User: What surface does this nanobody cover on its target, a WG repeat-containing protein from Candidatus Wildermuthbacteria?

Target: MSSELLAQYDSVDRFFDGFARVKKKDKEFHICPDGTPAYKERYDCVSPVFSPEGLAWVREAGQWFHIRRDGKPAYTERYDSVGPFFQGRALVRKGGSYFRITPDGKPVE

Starting nanobody: QVQLVESGGGLVQAGGSLRLSCVVSGSVSYIYEMGWYRQAPGKQRELVAAILTGDDPFYVDSVKGRFTISKDNAKKTVYLQMNSLKPEDTADYFCNLEIYDRGAKSVWGQGTQVTVSS

Backbone model:
């Protein structure tokens, strides 16, 4: 990995499972081991890690959701708060209610 | 290696209070979630409270208004303040961290027993 390539980022976290969180111009995203962006999308905040389900939480425009490793939203729903995925479920909050969702954004009972 | 040690459990009368502590020790690469779970005899372990993104606390309905989760980053400690305890709260209480260590992993403490007598 080139130190010149890493110099373009305002901060670079350590790598977890082949991805590192970086900050550039008040946005966060992930980079590959060669120092290049893993995807084109940019977010206000991202988790430094992807869960075993392949999802990371992000914040954009005051709303929280999960993205896939390719940087695209895992689902269309947006939440007031989210937890990471654990054993196929994540806790989320929307409209004063808490419930669990599956990786494709479907509520569970 | 990360270790969690719970304390603060015990026997208490209904209506009473206890404060559970979970001290995090060892080398920690990254912690991305903290929570308290409980397991009553013959039942599955269930989430009781968690700190979500944005430091937003979550509580299951049965403890809302009675329990408070908090953290002290300087002391590497997670707390569960339990007020207005009921016999139904009797369980082993477990601290849980979601950490990164060669992948995402859950780490559990040994538990601390809470017994609420009527």
């Amino acid at each position: 990995m080139s130190s010149e390539l890493l110099a373009q980022y305002d901060s670079v976290d350590r790598f977890f499972d082949g991805f590192a969180r970086v900050k550039k111009k008040d946005k966060e995203f992930h980079i590959c081991p060669d120092g290049t962006p893993a995807y084109k999308e940019r977010y206000d905040c991202v988790s430094p890690v992807f869960s075993p389900e392949g999802l990371a939480w992000v914040r954009e425009a005051g709303q929280w959701f999960h993205i896939r490793r390719d940087g695209k939203p895992a689902y269309t729903e947006r939440y007031d708060s989210v937890g990471p995925f654990f054993q196929g479920r994540a806790l989320v909050r929307k409209g004063g209610s808490y419930f669990r969702i599956t990786p494709d954004g479907k509520p569970v009972e | 290696q990360v270790q969690l040690v719970e304390s603060g459990g015990g026997l208490v009368q209904a209506g009473g209070s206890l404060r559970l502590s979970c001290v995090v020790s060892g080398s920690v690469s990254y912690i991305y979630e903290m929570g308290w779970y409980r397991q009553a005899p013959g039942k599955q372990r269930e989430l009781v409270a968690a700190i979500l993104t944005g430091d937003d606390p979550f509580y299951v309905d049965s403890v809302k208004g009675r329990f408070t989760i908090s953290k002290d980053n300087a002391k590497k400690t997670v707390y569960l303040q339990m007020n207005s305890l009921k016999p139904e709260d009797t369980a082993d209480y477990f601290c849980n961290l979601e950490i990164y260590d060669r992948g995402a992993k859950s780490v559990w403490g040994q538990g601390t027993q809470v017994t609420v007598s009527s």

Advisor: It covers strands bearing the target's W57, W64, S81, V82, L91, R93 and Y98, plus loops bearing F16, V49, P84 and F86. Numbering runs sequentially along each chain, without an antibody scheme. All structures, and all verdicts on whether binding rises, falls or holds, are computed rather than measured. Each mutant is compared with the reference, the best design so far.

User: The binder's F58, in CDR2, rests against target L91 and Y98. What does F58E do?

Advisor: The mutant is far inferior by the score, and no reliable pose emerges. A charged carboxylate probably suits this hydrophobic patch poorly.

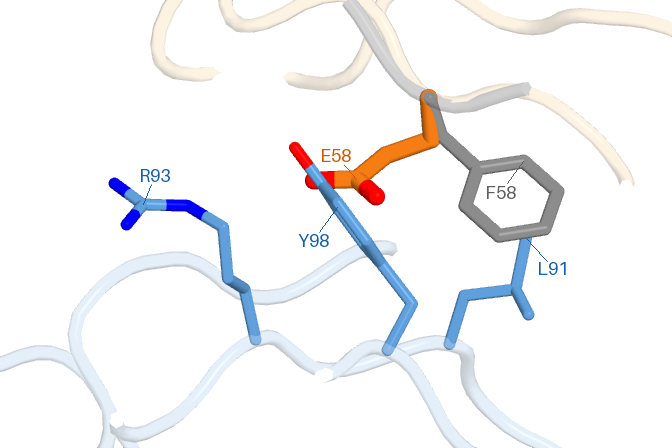
F58E overlaid on the reference pose near target L91, R93 and Y98, with the old side chain gray, the new one orange and target residues blue. These views use one predicted model apiece and draw its polar contacts as dashes; the text follows the consensus of the predictions, so the two can differ.

User: What about F58I together with E98K, in CDR3, where the glutamate touches target F86?

Advisor: This pair is far superior by the score and becomes the reference. I58 meets target L91, R93 and Y98, while K98 still touches F86. The binder's L47 gains target Y98, and its L52 trades Y98 for V82 and V92, though T53 loses hydrogen bonds to target S81. Isoleucine may let CDR2 settle more snugly, but neither edit can be credited alone.

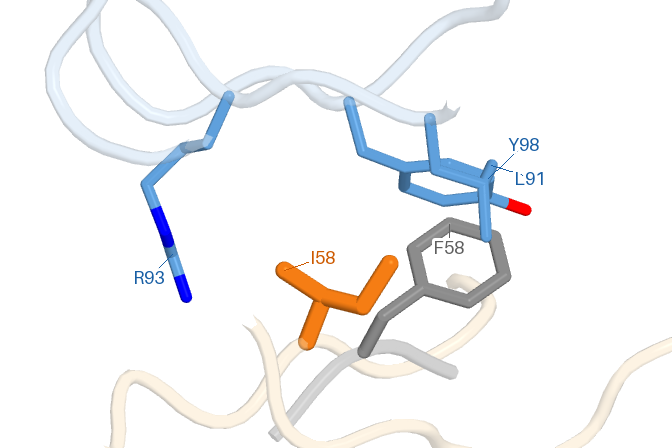
F58I beside target L91, R93 and Y98.

User: In CDR1, Y32 lies against target V49 and P84. How does Y32A fare?

Advisor: By the score, it is inferior. A32 keeps only P84, and the binder's S29 loses target F16. In this setting, the ring apparently supplies packing that nothing replaces.

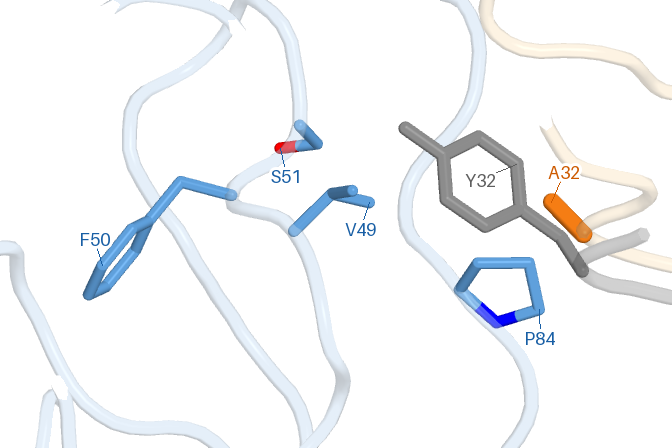
Y32A with target V49, F50, S51 and P84.

User: CDR2's L52 now contacts target S81, V82, L91 and V92. And L52I?

Advisor: That mutant is inferior by the score. I52 keeps S81 and V82 and adds G83, but loses L91 and V92, while binder E33 loses target P84. Branching nearer the backbone probably denies it leucine's reach.

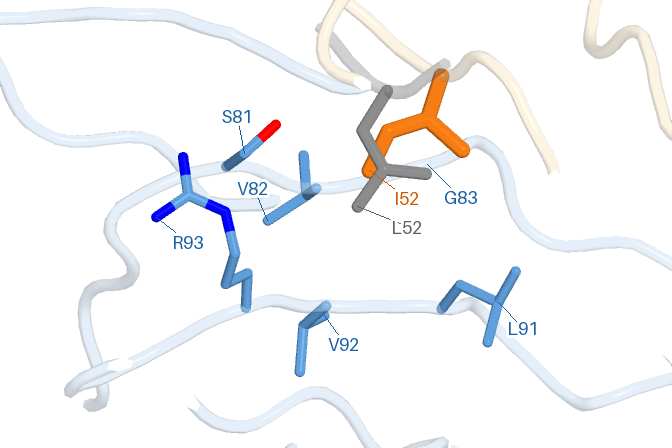
L52I among target S81, V82, G83, L91, V92 and R93.

User: Also in CDR2, G54 grazes target W64, while D56 hydrogen-bonds to S81 and forms a salt bridge with R93. What comes of G54S with D56S?

Advisor: The result is inferior by the score. S54 leans on W64, but S56 only brushes R93, and both polar links vanish. Losing the charge pair is a plausible cause, though replacing the flexible glycine may also matter.

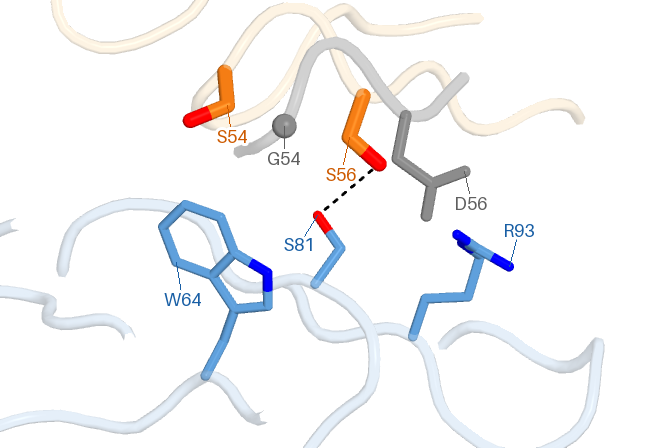
G54S and D56S near target W64, S81 and R93.

User: CDR3's Y100 sits against target F16, D17 and V49. Suppose Y100L is combined with G54E?

Advisor: The combination is far inferior by the score. E54 touches W64 and gains a salt bridge with target R59, but L100 loses D17, and binder S29 loses target R14 and F16. The new charge pair evidently cannot offset the costs, which could stem from either edit.

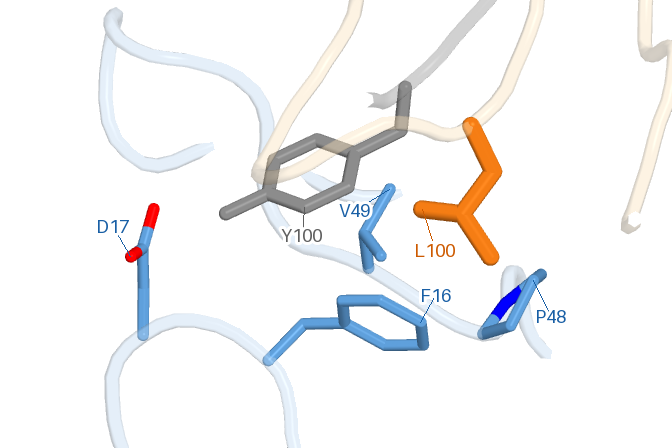
Y100L beside target F16, D17, P48 and V49.

User: How about Y32H with I58D, replacing the ring on target V49 and P84 and the isoleucine on L91, R93 and Y98?

Advisor: Far inferior by the score, with no dependable pose. As with F58E, an acid at position 58 probably clashes with the nonpolar surface, although the histidine's part is unresolved.

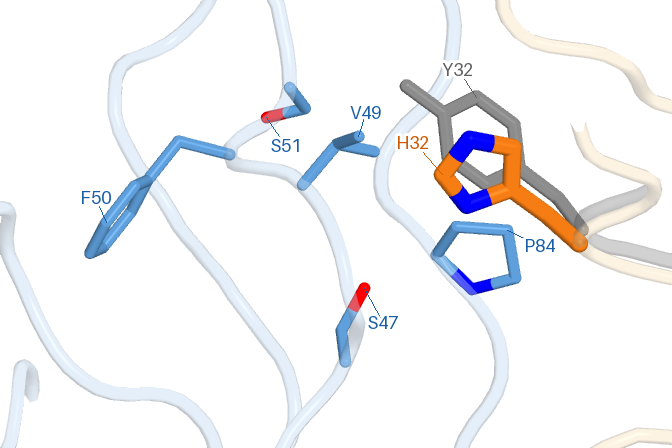
Y32H near target S47, V49, F50, S51 and P84.

User: What happens with G54R alone, given the glycine's faint contact with target W64?

Advisor: It proves far inferior by the score. R54 lies on W64, but neighboring T53 loses its packing and backbone-to-backbone hydrogen bond with target V82. Every mutant with a side chain at 54 has lost ground, suggesting that the loop needs glycine's small size or flexibility.

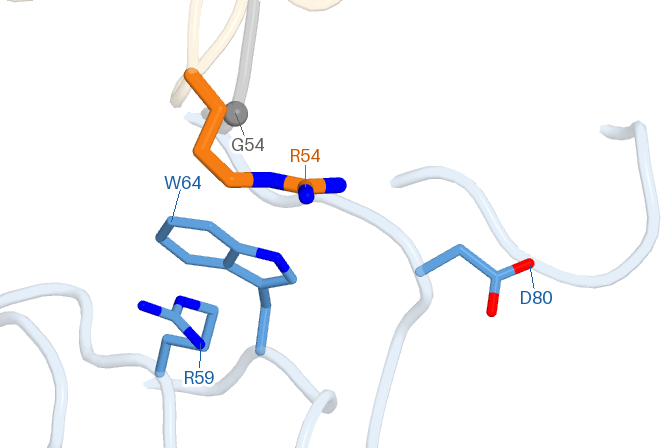
G54R with target R59, W64 and D80.

User: T53 itself nestles against target W57, W64 and V82, making two hydrogen bonds to V82's backbone. What does T53Y give?

Advisor: A mutant far inferior by the score. Y53 still touches both tryptophans but loses every link to V82. The ring is probably too bulky to let the two backbones meet.

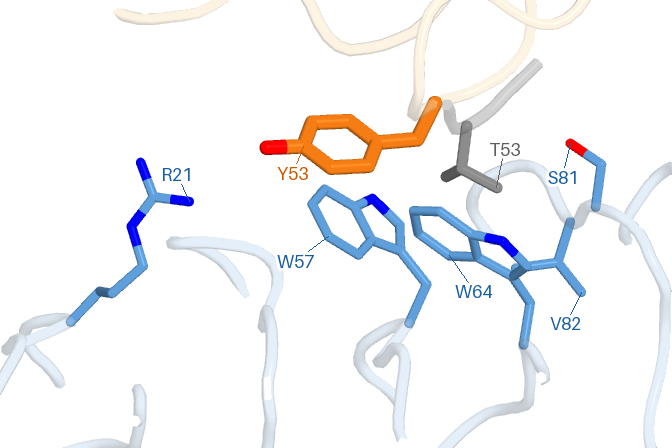
T53Y among target R21, W57, W64, S81 and V82.

User: CDR1's Y30 covers target P48 and V49, and I58 covers L91, R93 and Y98. What of Y30K with I58L?

Advisor: Together they are inferior by the score. K30 finds no lasting contact, L58 loses L91, and binder S29 lets go of target R14 and F16. Both edits give up nonpolar packing, so either could be responsible.

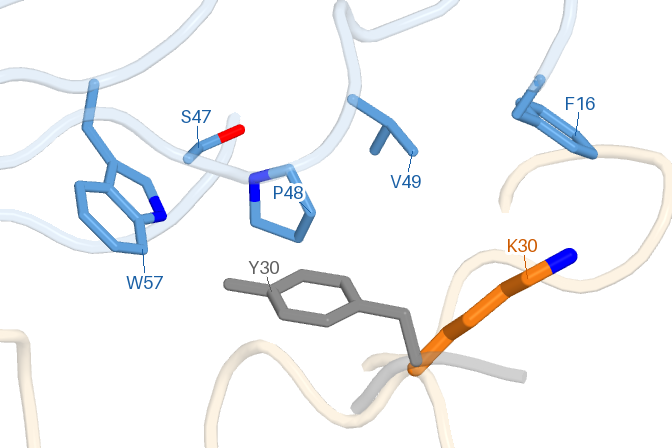
Y30K near target F16, S47, P48, V49 and W57.

User: A104, in CDR3, touches target P52 and F86. How does A104F compare?

Advisor: It is superior by the score, so F104 joins I58 and K98 in the reference. The ring spreads over target V49, F50, S51 and P52, and binder Y30 shifts from target V49 to W57. Phenylalanine likely buries loop surface that alanine cannot reach.

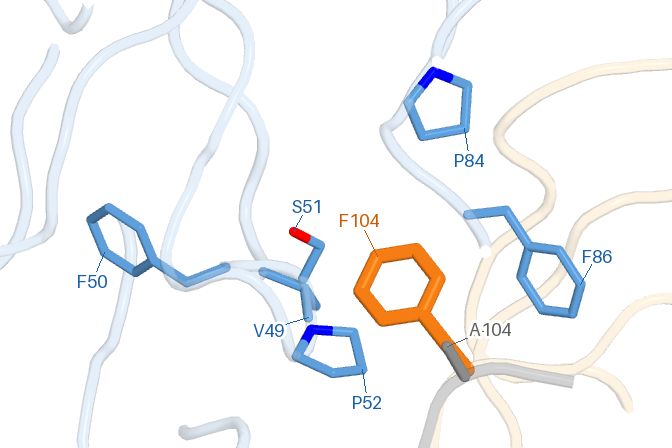
A104F against target V49, F50, S51, P52, P84 and F86.

User: CDR1's E33 leans on target P84. What follows from E33V?

Advisor: By the score, the mutant is far inferior. V33 still touches P84, yet binder L52 and I58 both lose target L91. Glutamate may help position CDR2, but its own contact does not explain so large a drop.

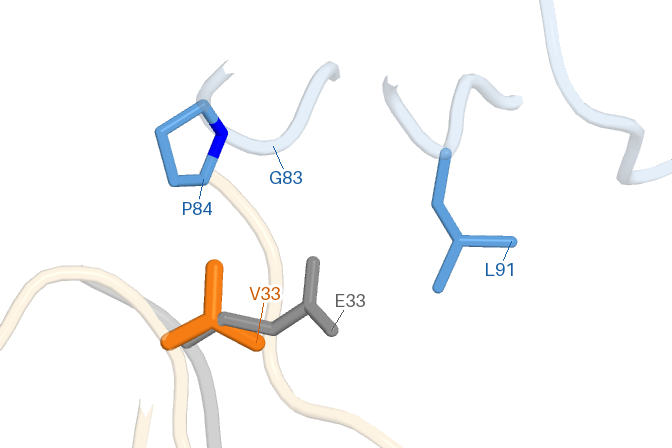
E33V beside target G83, P84 and L91.

User: Take T53L with Y100R. The threonine holds target W57, W64 and V82, and the tyrosine contacts F16, V49 and D17, now hydrogen-bonding to the last.

Advisor: This mutant is far inferior by the score. L53 keeps its packing and backbone pairing and adds a backbone hydrogen bond to S81, but lacks the hydroxyl that bonds to V82. R100 abandons all three partners for target P48 and the backbone of R14. Losing either the hydroxyl or the aromatic ring could account for it.

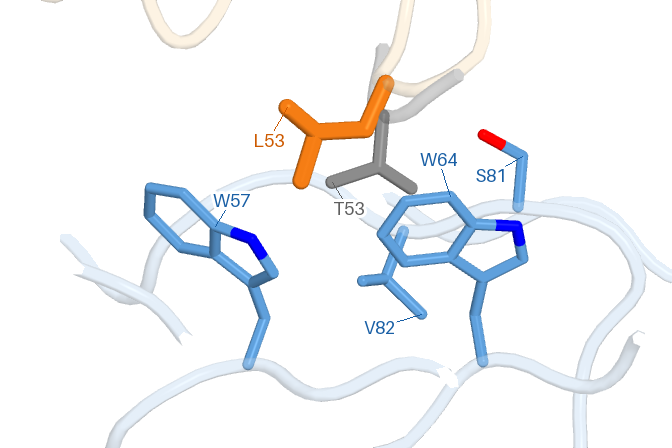
T53L with target W57, W64, S81 and V82.

User: And L52Y with Y100W, replacing the leucine on target S81, V82, L91 and V92 and the tyrosine on F16, D17 and V49?

Advisor: The pair comes out far inferior by the score, and its placement is uncertain. Both side chains grow, so crowding is plausible, but it cannot be pinned on either.

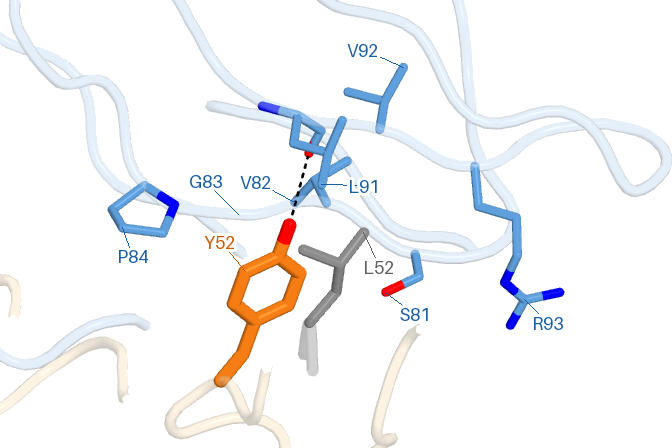
L52Y among target S81, V82, G83, P84, L91, V92 and R93.

User: Y32 still touches target V49 and P84. What does Y32A do in the present reference?

Advisor: Here it is superior by the score, and A32 is carried forward. Alanine again keeps only P84, but binder Y30 regains target V49 and swaps packing on W57 for a hydrogen bond to it. The only sequence difference from the earlier attempt is F104, which also reaches V49. Its ring may make the tyrosine redundant or crowded.

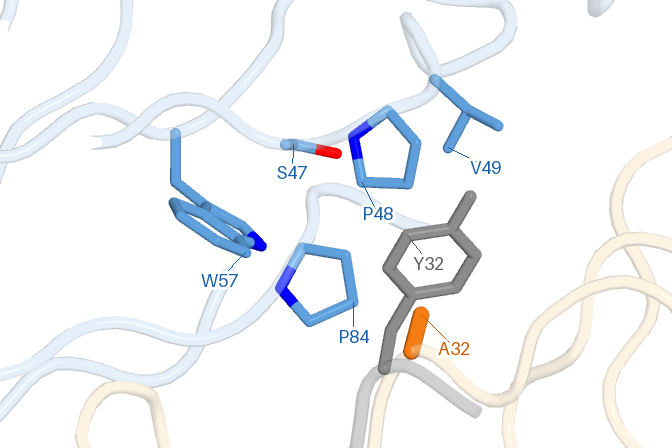
Y32A near target S47, P48, V49, W57 and P84.

User: What about E33D with I58P, where the glutamate touches target P84 and the isoleucine L91, R93 and Y98?

Advisor: That mutant is far inferior by the score. D33 keeps P84, but P58 loses L91, and binder L52 loses target S81 and V92. Proline may distort the backbone, or aspartate may be too short. Their effects cannot be separated.

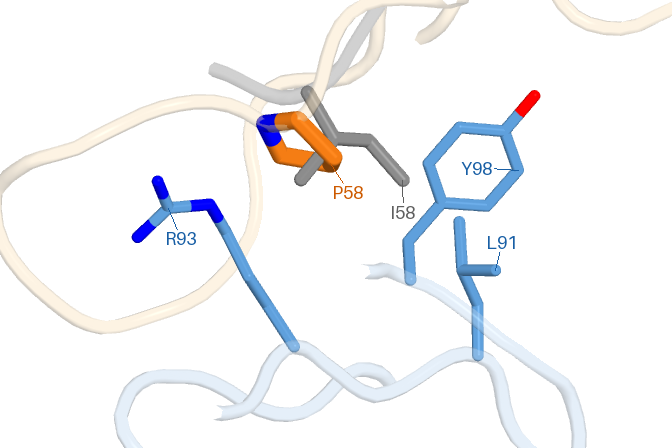
I58P beside target L91, R93 and Y98.

User: Which design is best overall?

Advisor: The one carrying Y32A, F58I, E98K and A104F. It is far superior to the start by the score, and its interface is predicted with confidence.

Final nanobody: QVQLVESGGGLVQAGGSLRLSCVVSGSVSYIAEMGWYRQAPGKQRELVAAILTGDDPIYVDSVKGRFTISKDNAKKTVYLQMNSLKPEDTADYFCNLKIYDRGFKSVWGQGTQVTVSS

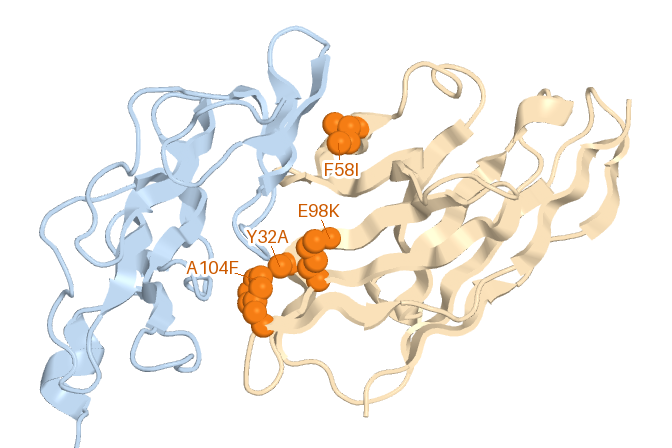
The whole final complex, with the target pale blue, the binder pale orange and side chains that differ from the start as orange spheres.

User: So what does this target want from a binder?

Advisor: The predictions favor a closely fitted CDR2 on the strands. That means leucine at 52 reaching target L91 and V92, a small threonine at 53 hydrogen-bonding to V82's backbone, glycine at 54, and a hydrophobic residue at 58, with isoleucine in the best design, over L91 and Y98. Aspartate at 56 pairs with target R93, though it is only ever changed alongside another edit.

On the loops, they favor aromatic rings: binder Y30 on target P48 and V49, Y100 on F16 and D17, and F104 across V49, P52, P84 and F86. Of these, only F104 is tested alone. Alanine at 32 is favored only with F104 present, glutamate is best kept at 33, and lysine at 98 accompanies a gain without being isolated.

They disfavor acids at 58, bulk at 53, side chains at 54, and changes that pull the binder away from target V82 or L91.